# Nanobody design against a glycolipid transfer protein domain

The target is a glycolipid transfer protein domain-containing protein from Panagrolaimidae.

Target sequence: MSADSFQIESVIKHFEECLHEENDIDLMTYVRAYEELSRLFNILGIIFSFVESDVKEKREILKQLYQQDSQSYKSVNSMVEYEIVPGQKPKQIGCRTLLRLHRALEFLILFVEDVHRSKPEDNISELFRDAYEKSLSQHHGWLIRKTVQLASHAVPSRDFLIKVIFAHGEEPTPEQLESVACKFVKVVQDVYDRVQLIYADNKLLNLP

Starting nanobody, numbered sequentially along its chain: EVQLVESGGGLVQAGGSLRLSCVASGISIRNSQMAWYRQPPGNERDWVATILAIFTMYADSVKGRFTVSRDNAKNTLYLQMNSLEPEDTATYYCWDVWRDIWGQGTLVTVSS

In silico complex, binder last:
Amino acid sequence: MSADSFQIESVIKHFEECLHEENDIDLMTYVRAYEELSRLFNILGIIFSFVESDVKEKREILKQLYQQDSQSYKSVNSMVEYEIVPGQKPKQIGCRTLLRLHRALEFLILFVEDVHRSKPEDNISELFRDAYEKSLSQHHGWLIRKTVQLASHAVPSRDFLIKVIFAHGEEPTPEQLESVACKFVKVVQDVYDRVQLIYADNKLLNLP
Amino acid sequence: EVQLVESGGGLVQAGGSLRLSCVASGISIRNSQMAWYRQPPGNERDWVATILAIFTMYADSVKGRFTVSRDNAKNTLYLQMNSLEPEDTATYYCWDVWRDIWGQGTLVTVSS
């Protein structure tokens, strides 16, 4: 097992960096933020390994596209321009790949906020299902939705989640928890909103 | 190239058993949600079973008779079908649910 722990500060840092250009998203720093999120998925247990496997595959697709054509895949805007050019029919593989990661961020924002605001008596499985129903479920077929419902019963305890997500496995103070969680939600929401706007403006939100 | 290839189908008498295999290449199925579907002649594909990590789920019509399992070392998904009935006659497909990749199918015919 790797010695690395989940570093929420690294996620925040890389998402802040991807917002550097106004009205755009730097694609590779977005991918770096997701690389750190992968450590979280690995820590959450074997039932979430399919999430990590799927996210890893998508990160690798975006990295390969960037490596083959760094100018076209430098940012979300440049990728969109390249892939939707009239008269050519690219498979829009970059746009479709990012859309899946984009949809996952909405779930992540909701779930992390719910965990942050939770009380010791709250049922984490219900919070997980609620966040899923408010976000990702609309993009999934019935079998995936049924499977997520089953997997929600294997979500780790509240105490474990609080420590792992926000405090490197240690008990956070209320001040540490509030500060980190609010900063995380704010930056991820900003990233989400920017991609959402770019995709909406280019009619890309419903790509298969 | 990613492929799923089913095998193990054939003709069997009612009450008999068959074991279907689905070999994956180009991907690892270790952490994937995998499913079996079947398409009876002249009908749409029906869900049969799914496996995710340690969790399995089955259609009501096959519960207690069919077992889905996975051998990660062989990158192979299995469907053990026992107490077969003529209604189980179908082409059986394996499906990587999250990647949306289907095999080509293997025909199972159950004679009365």

All structures and binding effects described here are predicted by computation; none is measured.

## The binder's CDR loops

Q: Is the F55M design a poorer binder than the starting nanobody?

A: Yes, it is predicted to be poorer. In the starting design, CDR2's Phe55 rests against target Ile47. Methionine may be too flexible to replace the ring, but the complex cannot be modelled reliably, so contacts offer no explanation. The starting design remains the baseline, the best so far.

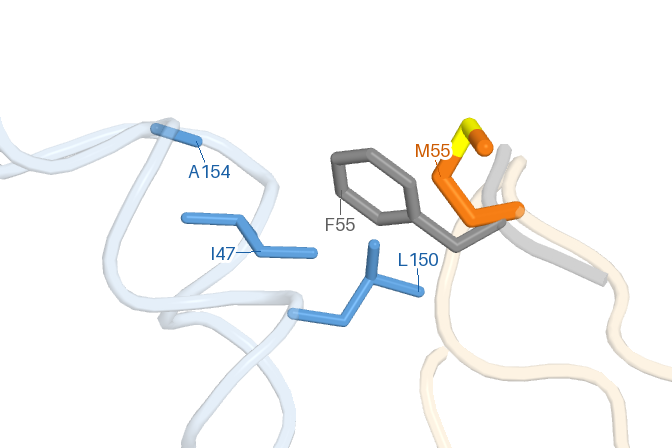
F55M overlaid on the earlier pose near target Ile47, Leu150 and Ala154, with the old side chain gray, the new one orange and target residues blue. Throughout, dashed lines are the polar contacts of just the one model drawn; some don't hold up in repeat predictions, and the text doesn't count them.

Q: How does N31M/Q33R/L52T/W98V alter the way the binder recognises the target?

A: Predicted recognition worsens. In the baseline, binder Asn31 only grazes the target, Gln33 hydrogen-bonds to target Thr147, and Leu52 and Trp98 both meet target Phe50. Shrinking those last two could remove useful nonpolar surface, but the pose is uncertain and no single mutation can be blamed.

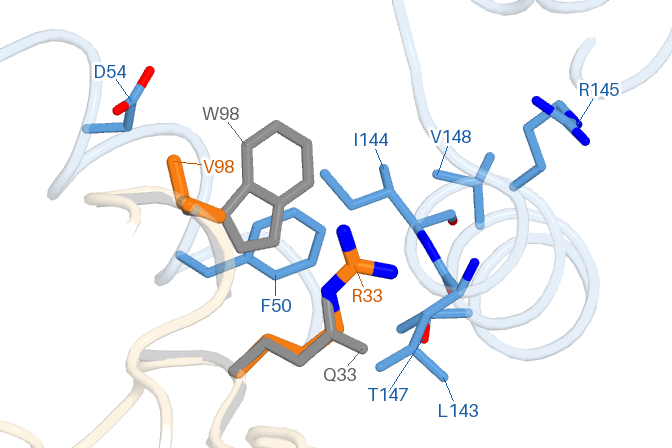
Q33R and W98V overlaid on the earlier pose near target Phe50, Ile144 and Thr147.

Q: Would N31H/T50P/L52I/R99S compromise the binder's hold?

A: Yes, a weaker hold is expected. The mutations affect binder Thr50, which touches target Leu143, and binder Arg99, whose salt bridge to target Glu57 serine cannot reproduce. No dependable pose emerges to separate these effects from those at positions 31 and 52, and the baseline stays.

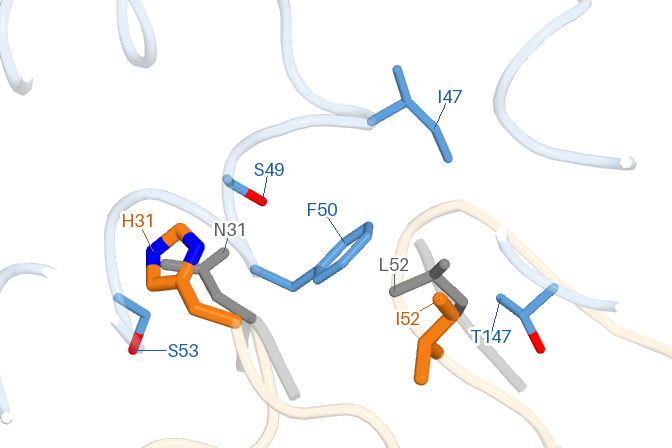
L52I and N31H overlaid on the earlier pose near target Ile47, Ser49, Phe50 and Ser53.

## Around target Phe50 and Leu150

Q: Does Q33I make a poorer binder than the baseline?

A: No, it makes a far better one in the prediction and becomes the baseline. At this CDR1 position, isoleucine gives up glutamine's hydrogen bond to target Thr147 but still touches that residue and also reaches Phe50. Binder Trp98 gains contact and a hydrogen bond with target Asp54, while binder Arg99 lies less snugly against target Glu57. The site seems to value nonpolar fit above the original hydrogen bond.

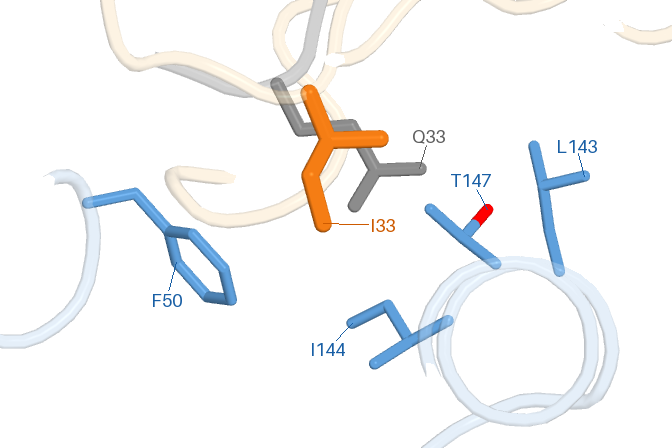
Q33I beside target Phe50, Leu143, Ile144 and Thr147.

Q: What does F55L do to recognition?

A: Modelled recognition improves, and the mutation is carried forward. In the current baseline, binder Phe55 lies against target Leu150 and Ala154; leucine instead spans Ile47 and Leu150. Its compact, branched shape may fit between these helical residues better than a ring or methionine's unbranched chain.

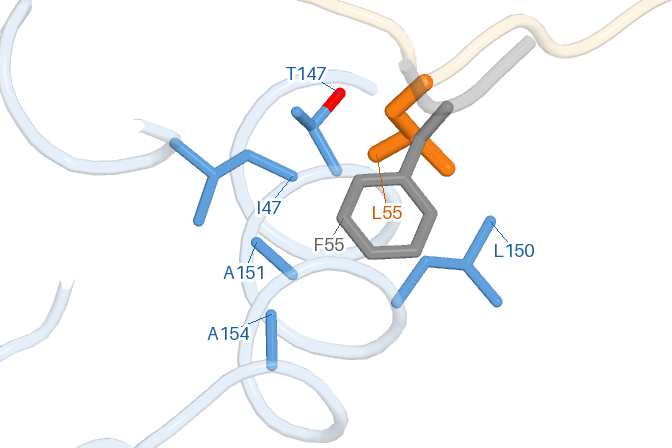
F55L among target Ile47, Leu150, Ala151 and Ala154.

## CDR1 and CDR3

Q: Would S28T/R30E/N31L/W95F loosen the binder's grip?

A: Unlikely; the predicted grip tightens, and all four mutations join the baseline. Binder positions 28 and 30 make no lasting target contact before or after. Leu31 drops asparagine's hydrogen bonds to target Ser49 and Ser53 but stays against Ser53. The smaller Phe95 loses touch with target Leu143, which the binder's framework residue Tyr37 now meets. This design cannot show which mutation earns the gain.

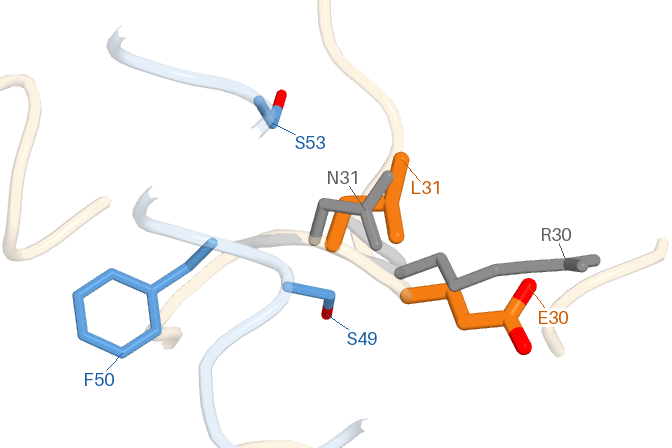
N31L and R30E with target Ser49, Phe50 and Ser53.

Q: Is the W98F design a poorer binder than the baseline?

A: Yes, by prediction it is. CDR3's Trp98 touches target Phe50, Asp54, His140 and Ile144 and hydrogen-bonds to Asp54. Phenylalanine, smaller and lacking the ring NH, loses both His140 and that bond. A new hydrogen bond from binder Arg99 to target Ser53 apparently fails to compensate, so tryptophan stays.

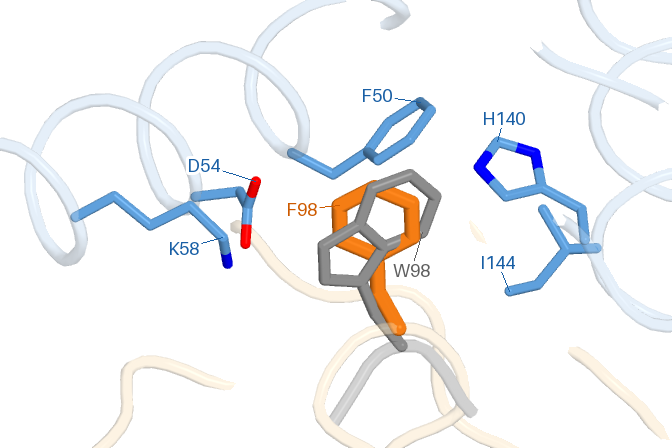
W98F with target Phe50, Asp54, His140 and Ile144.

Q: How does L31G/L55H/V97I/R99Q change recognition?

A: Computed recognition becomes far worse. Glycine removes the side chain facing target Ser53, histidine brings polarity to the patch of target Ile47, Leu150 and Ala151, isoleucine adds bulk by target Leu143 and Ile144, and glutamine removes the charge paired with target Glu57. Any of these could matter, but the new pose is too uncertain to tell.

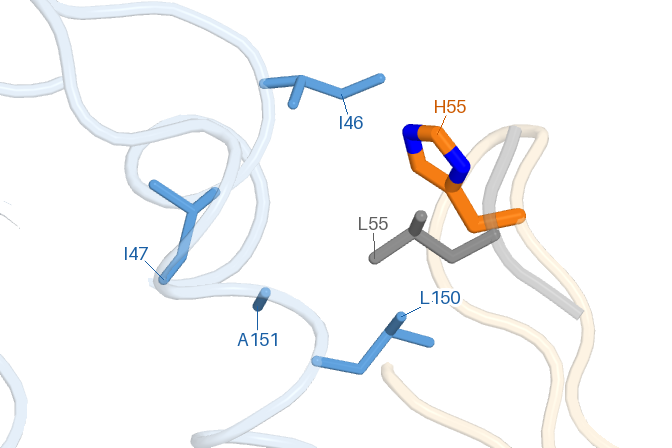
L55H near target Ile46, Ile47, Leu150 and Ala151.

Q: Would I29L compromise the hold on the target?

A: Unlikely; the predicted hold stays about the same. Neither side chain at this CDR1 position keeps steady contact with the target, which fits the lack of effect from a conservative swap. The baseline retains Ile29.

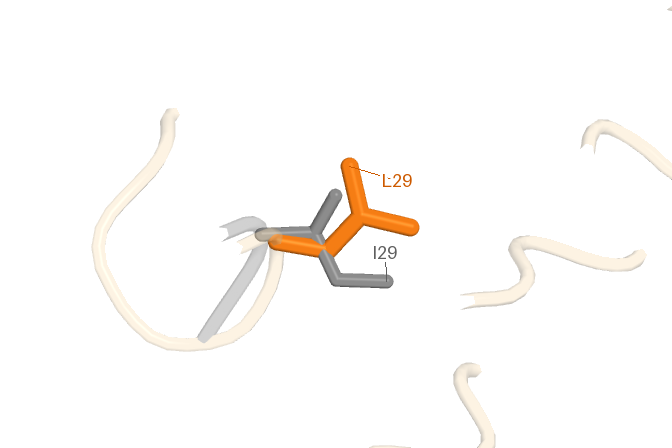
I29L, with no target residue close enough to draw.

## The binder residues facing target Phe50

Q: Is the I33V design a poorer binder than the baseline?

A: Yes, far poorer in the model. Valine still touches target Phe50 and Thr147, but binder Leu52 loses its contact with Thr147. The contacts change little for so large a drop; perhaps isoleucine's extra carbon fills space that keeps the whole cluster seated. Ile33 stays.

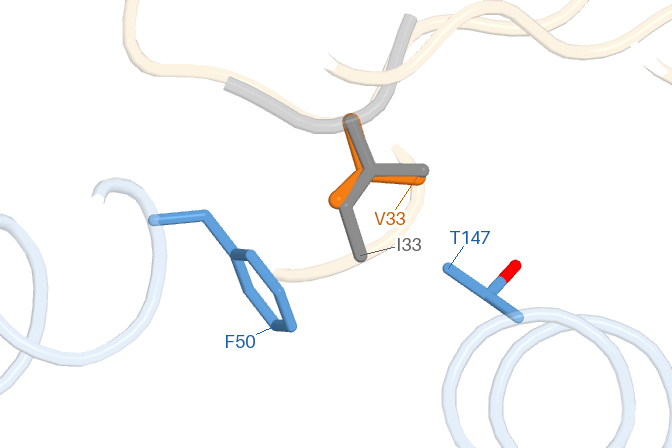
I33V beside target Phe50 and Thr147.

Q: How does L52V affect recognition?

A: Predicted recognition is essentially unchanged. Valine at this CDR2 position keeps leucine's contacts with target Phe50 and Thr147 and loses the one with Ile47, which seems dispensable here. Removing a carbon is thus tolerated at binder position 52, unlike at 33. The baseline keeps leucine.

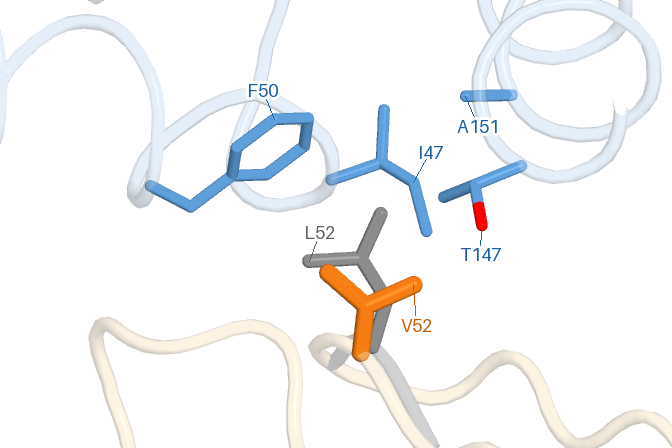
L52V near target Ile47, Phe50, Thr147 and Ala151.

Q: Would L31T weaken the binder's hold?

A: Probably not; the computed hold is about the same. Binder Leu31 leans on target Ser53, whereas threonine leans on Ser49, one helical turn away. One small contact appears to substitute for another, and Leu31 is retained.

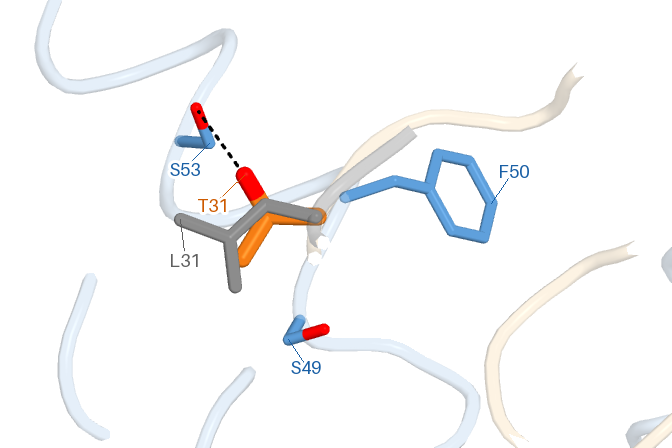
L31T beside target Ser49, Phe50 and Ser53.

## CDR2 and its CDR1 neighbours

Q: Does T56V give a poorer binder than the baseline?

A: No, it gives a better predicted binder and becomes the baseline. CDR2's Thr56 only brushes target Leu150, and valine has no persistent target contact, so direct contacts do not explain the gain. Binder Leu31 now also reaches target Ser49, suggesting that replacing the hydroxyl with a methyl subtly shifts how the loops sit.

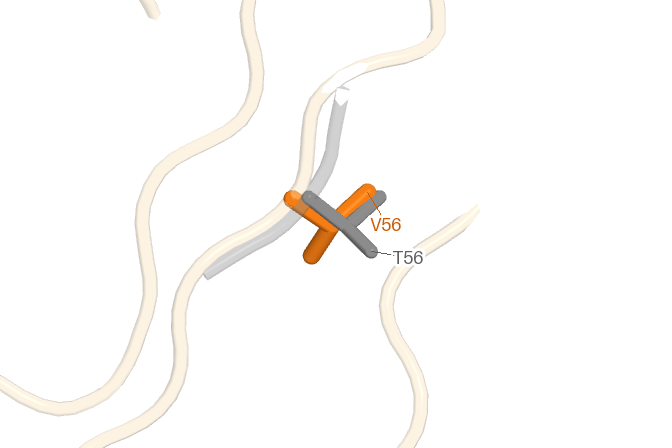
T56V, with no target residue within drawing distance.

Q: How does L31N alter recognition?

A: Recognition is predicted to worsen, so leucine stays. Binder Leu31 sits against target Ser49 and Ser53, while the restored asparagine merely skims them and Phe50. Since threonine was tolerated, close contact seems to matter more here than strictly nonpolar chemistry.

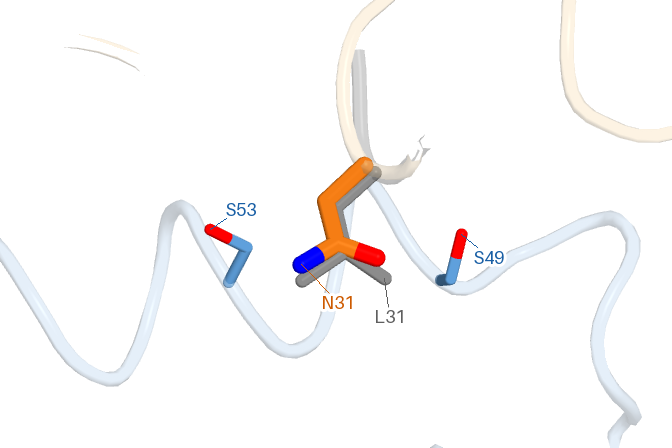
L31N beside target Ser49 and Ser53.

Q: Would I33M compromise the binder's hold?

A: Yes, the model expects it to, and isoleucine is kept. Methionine retains target Phe50 and Thr147 and adds Ile144, but binder Leu31 loses both target serines. The longer chain may nudge CDR1 out of place. Together with glutamine and valine, this suggests that position 33 needs a particular size and shape as well as nonpolar character.

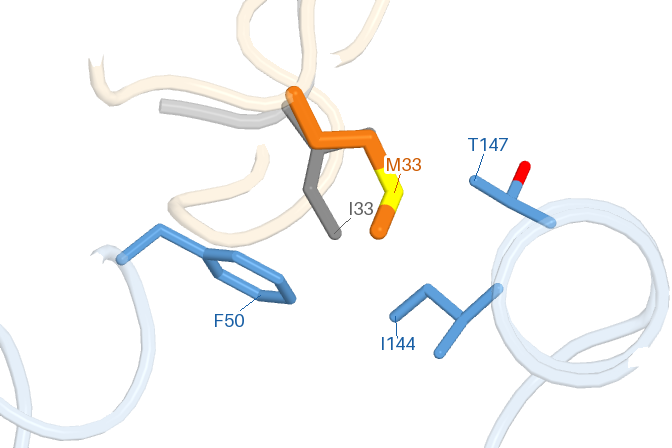
I33M among target Phe50, Ile144 and Thr147.

## CDR2 and CDR3

Q: Is the I54L/L55F/V97F/W98Y design a poorer binder than the baseline?

A: Yes, it is predicted to be far poorer. Binder Ile54 has no steady target contact to lose, but L55F reverses an earlier gain, V97F puts a large ring where valine meets target Leu143 and Ile144, and W98Y replaces the ring that bonds to target Asp54. With no trustworthy pose, their separate contributions remain unknown, and the baseline stands.

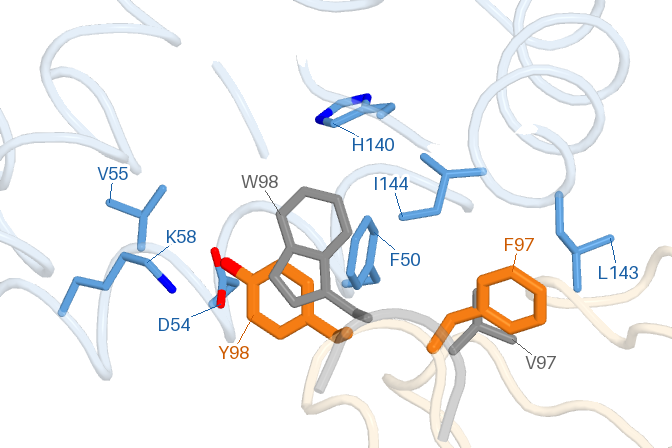
W98Y and V97F overlaid on the earlier pose near target Phe50, Asp54, His140, Leu143 and Ile144.

## The whole interface

The best design is S28T/R30E/N31L/Q33I/F55L/T56V/W95F. It is predicted to bind far better than the starting nanobody, with a confidently modelled interface.

Final sequence: EVQLVESGGGLVQAGGSLRLSCVASGITIELSIMAWYRQPPGNERDWVATILAILVMYADSVKGRFTVSRDNAKNTLYLQMNSLEPEDTATYYCFDVWRDIWGQGTLVTVSS

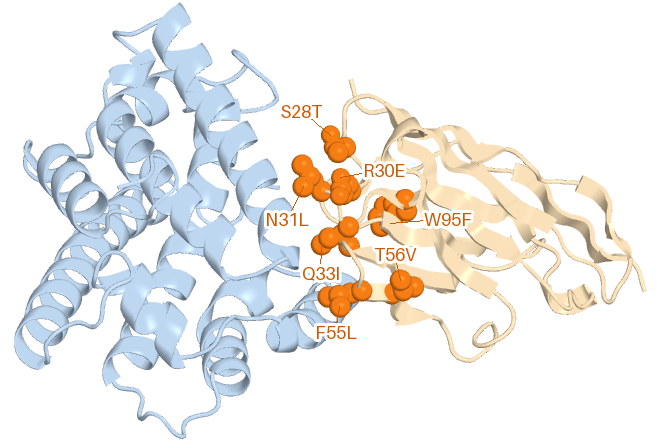
The final complex, with the target pale blue, the binder pale orange and the side chains that differ from the start as orange spheres.

The predictions favor nonpolar side chains fitted closely to the target's helices. On the binder, that means isoleucine at 33 against target Phe50 and Thr147, leucine or valine at 52 beside it, and leucine at 55 against target Ile47, Leu150 and Ala151. Position 31 takes leucine or threonine near the target's serines, and valine is favored at 56 despite lacking steady contact.

Binder Trp98 supplies both a broad ring and a hydrogen bond to target Asp54. Binder Tyr37, Trp47 and Val97 surround target Leu143, binder Met57 covers target Lys146, Thr147 and Leu150, and binder Arg99 pairs with target Glu57, although none of these five is tested alone.

The predictions argue against glutamine, valine or methionine at binder position 33, methionine or phenylalanine at 55, asparagine at 31 and phenylalanine at 98. They also discourage changing several contact residues at once, which here usually leaves the pose uncertain.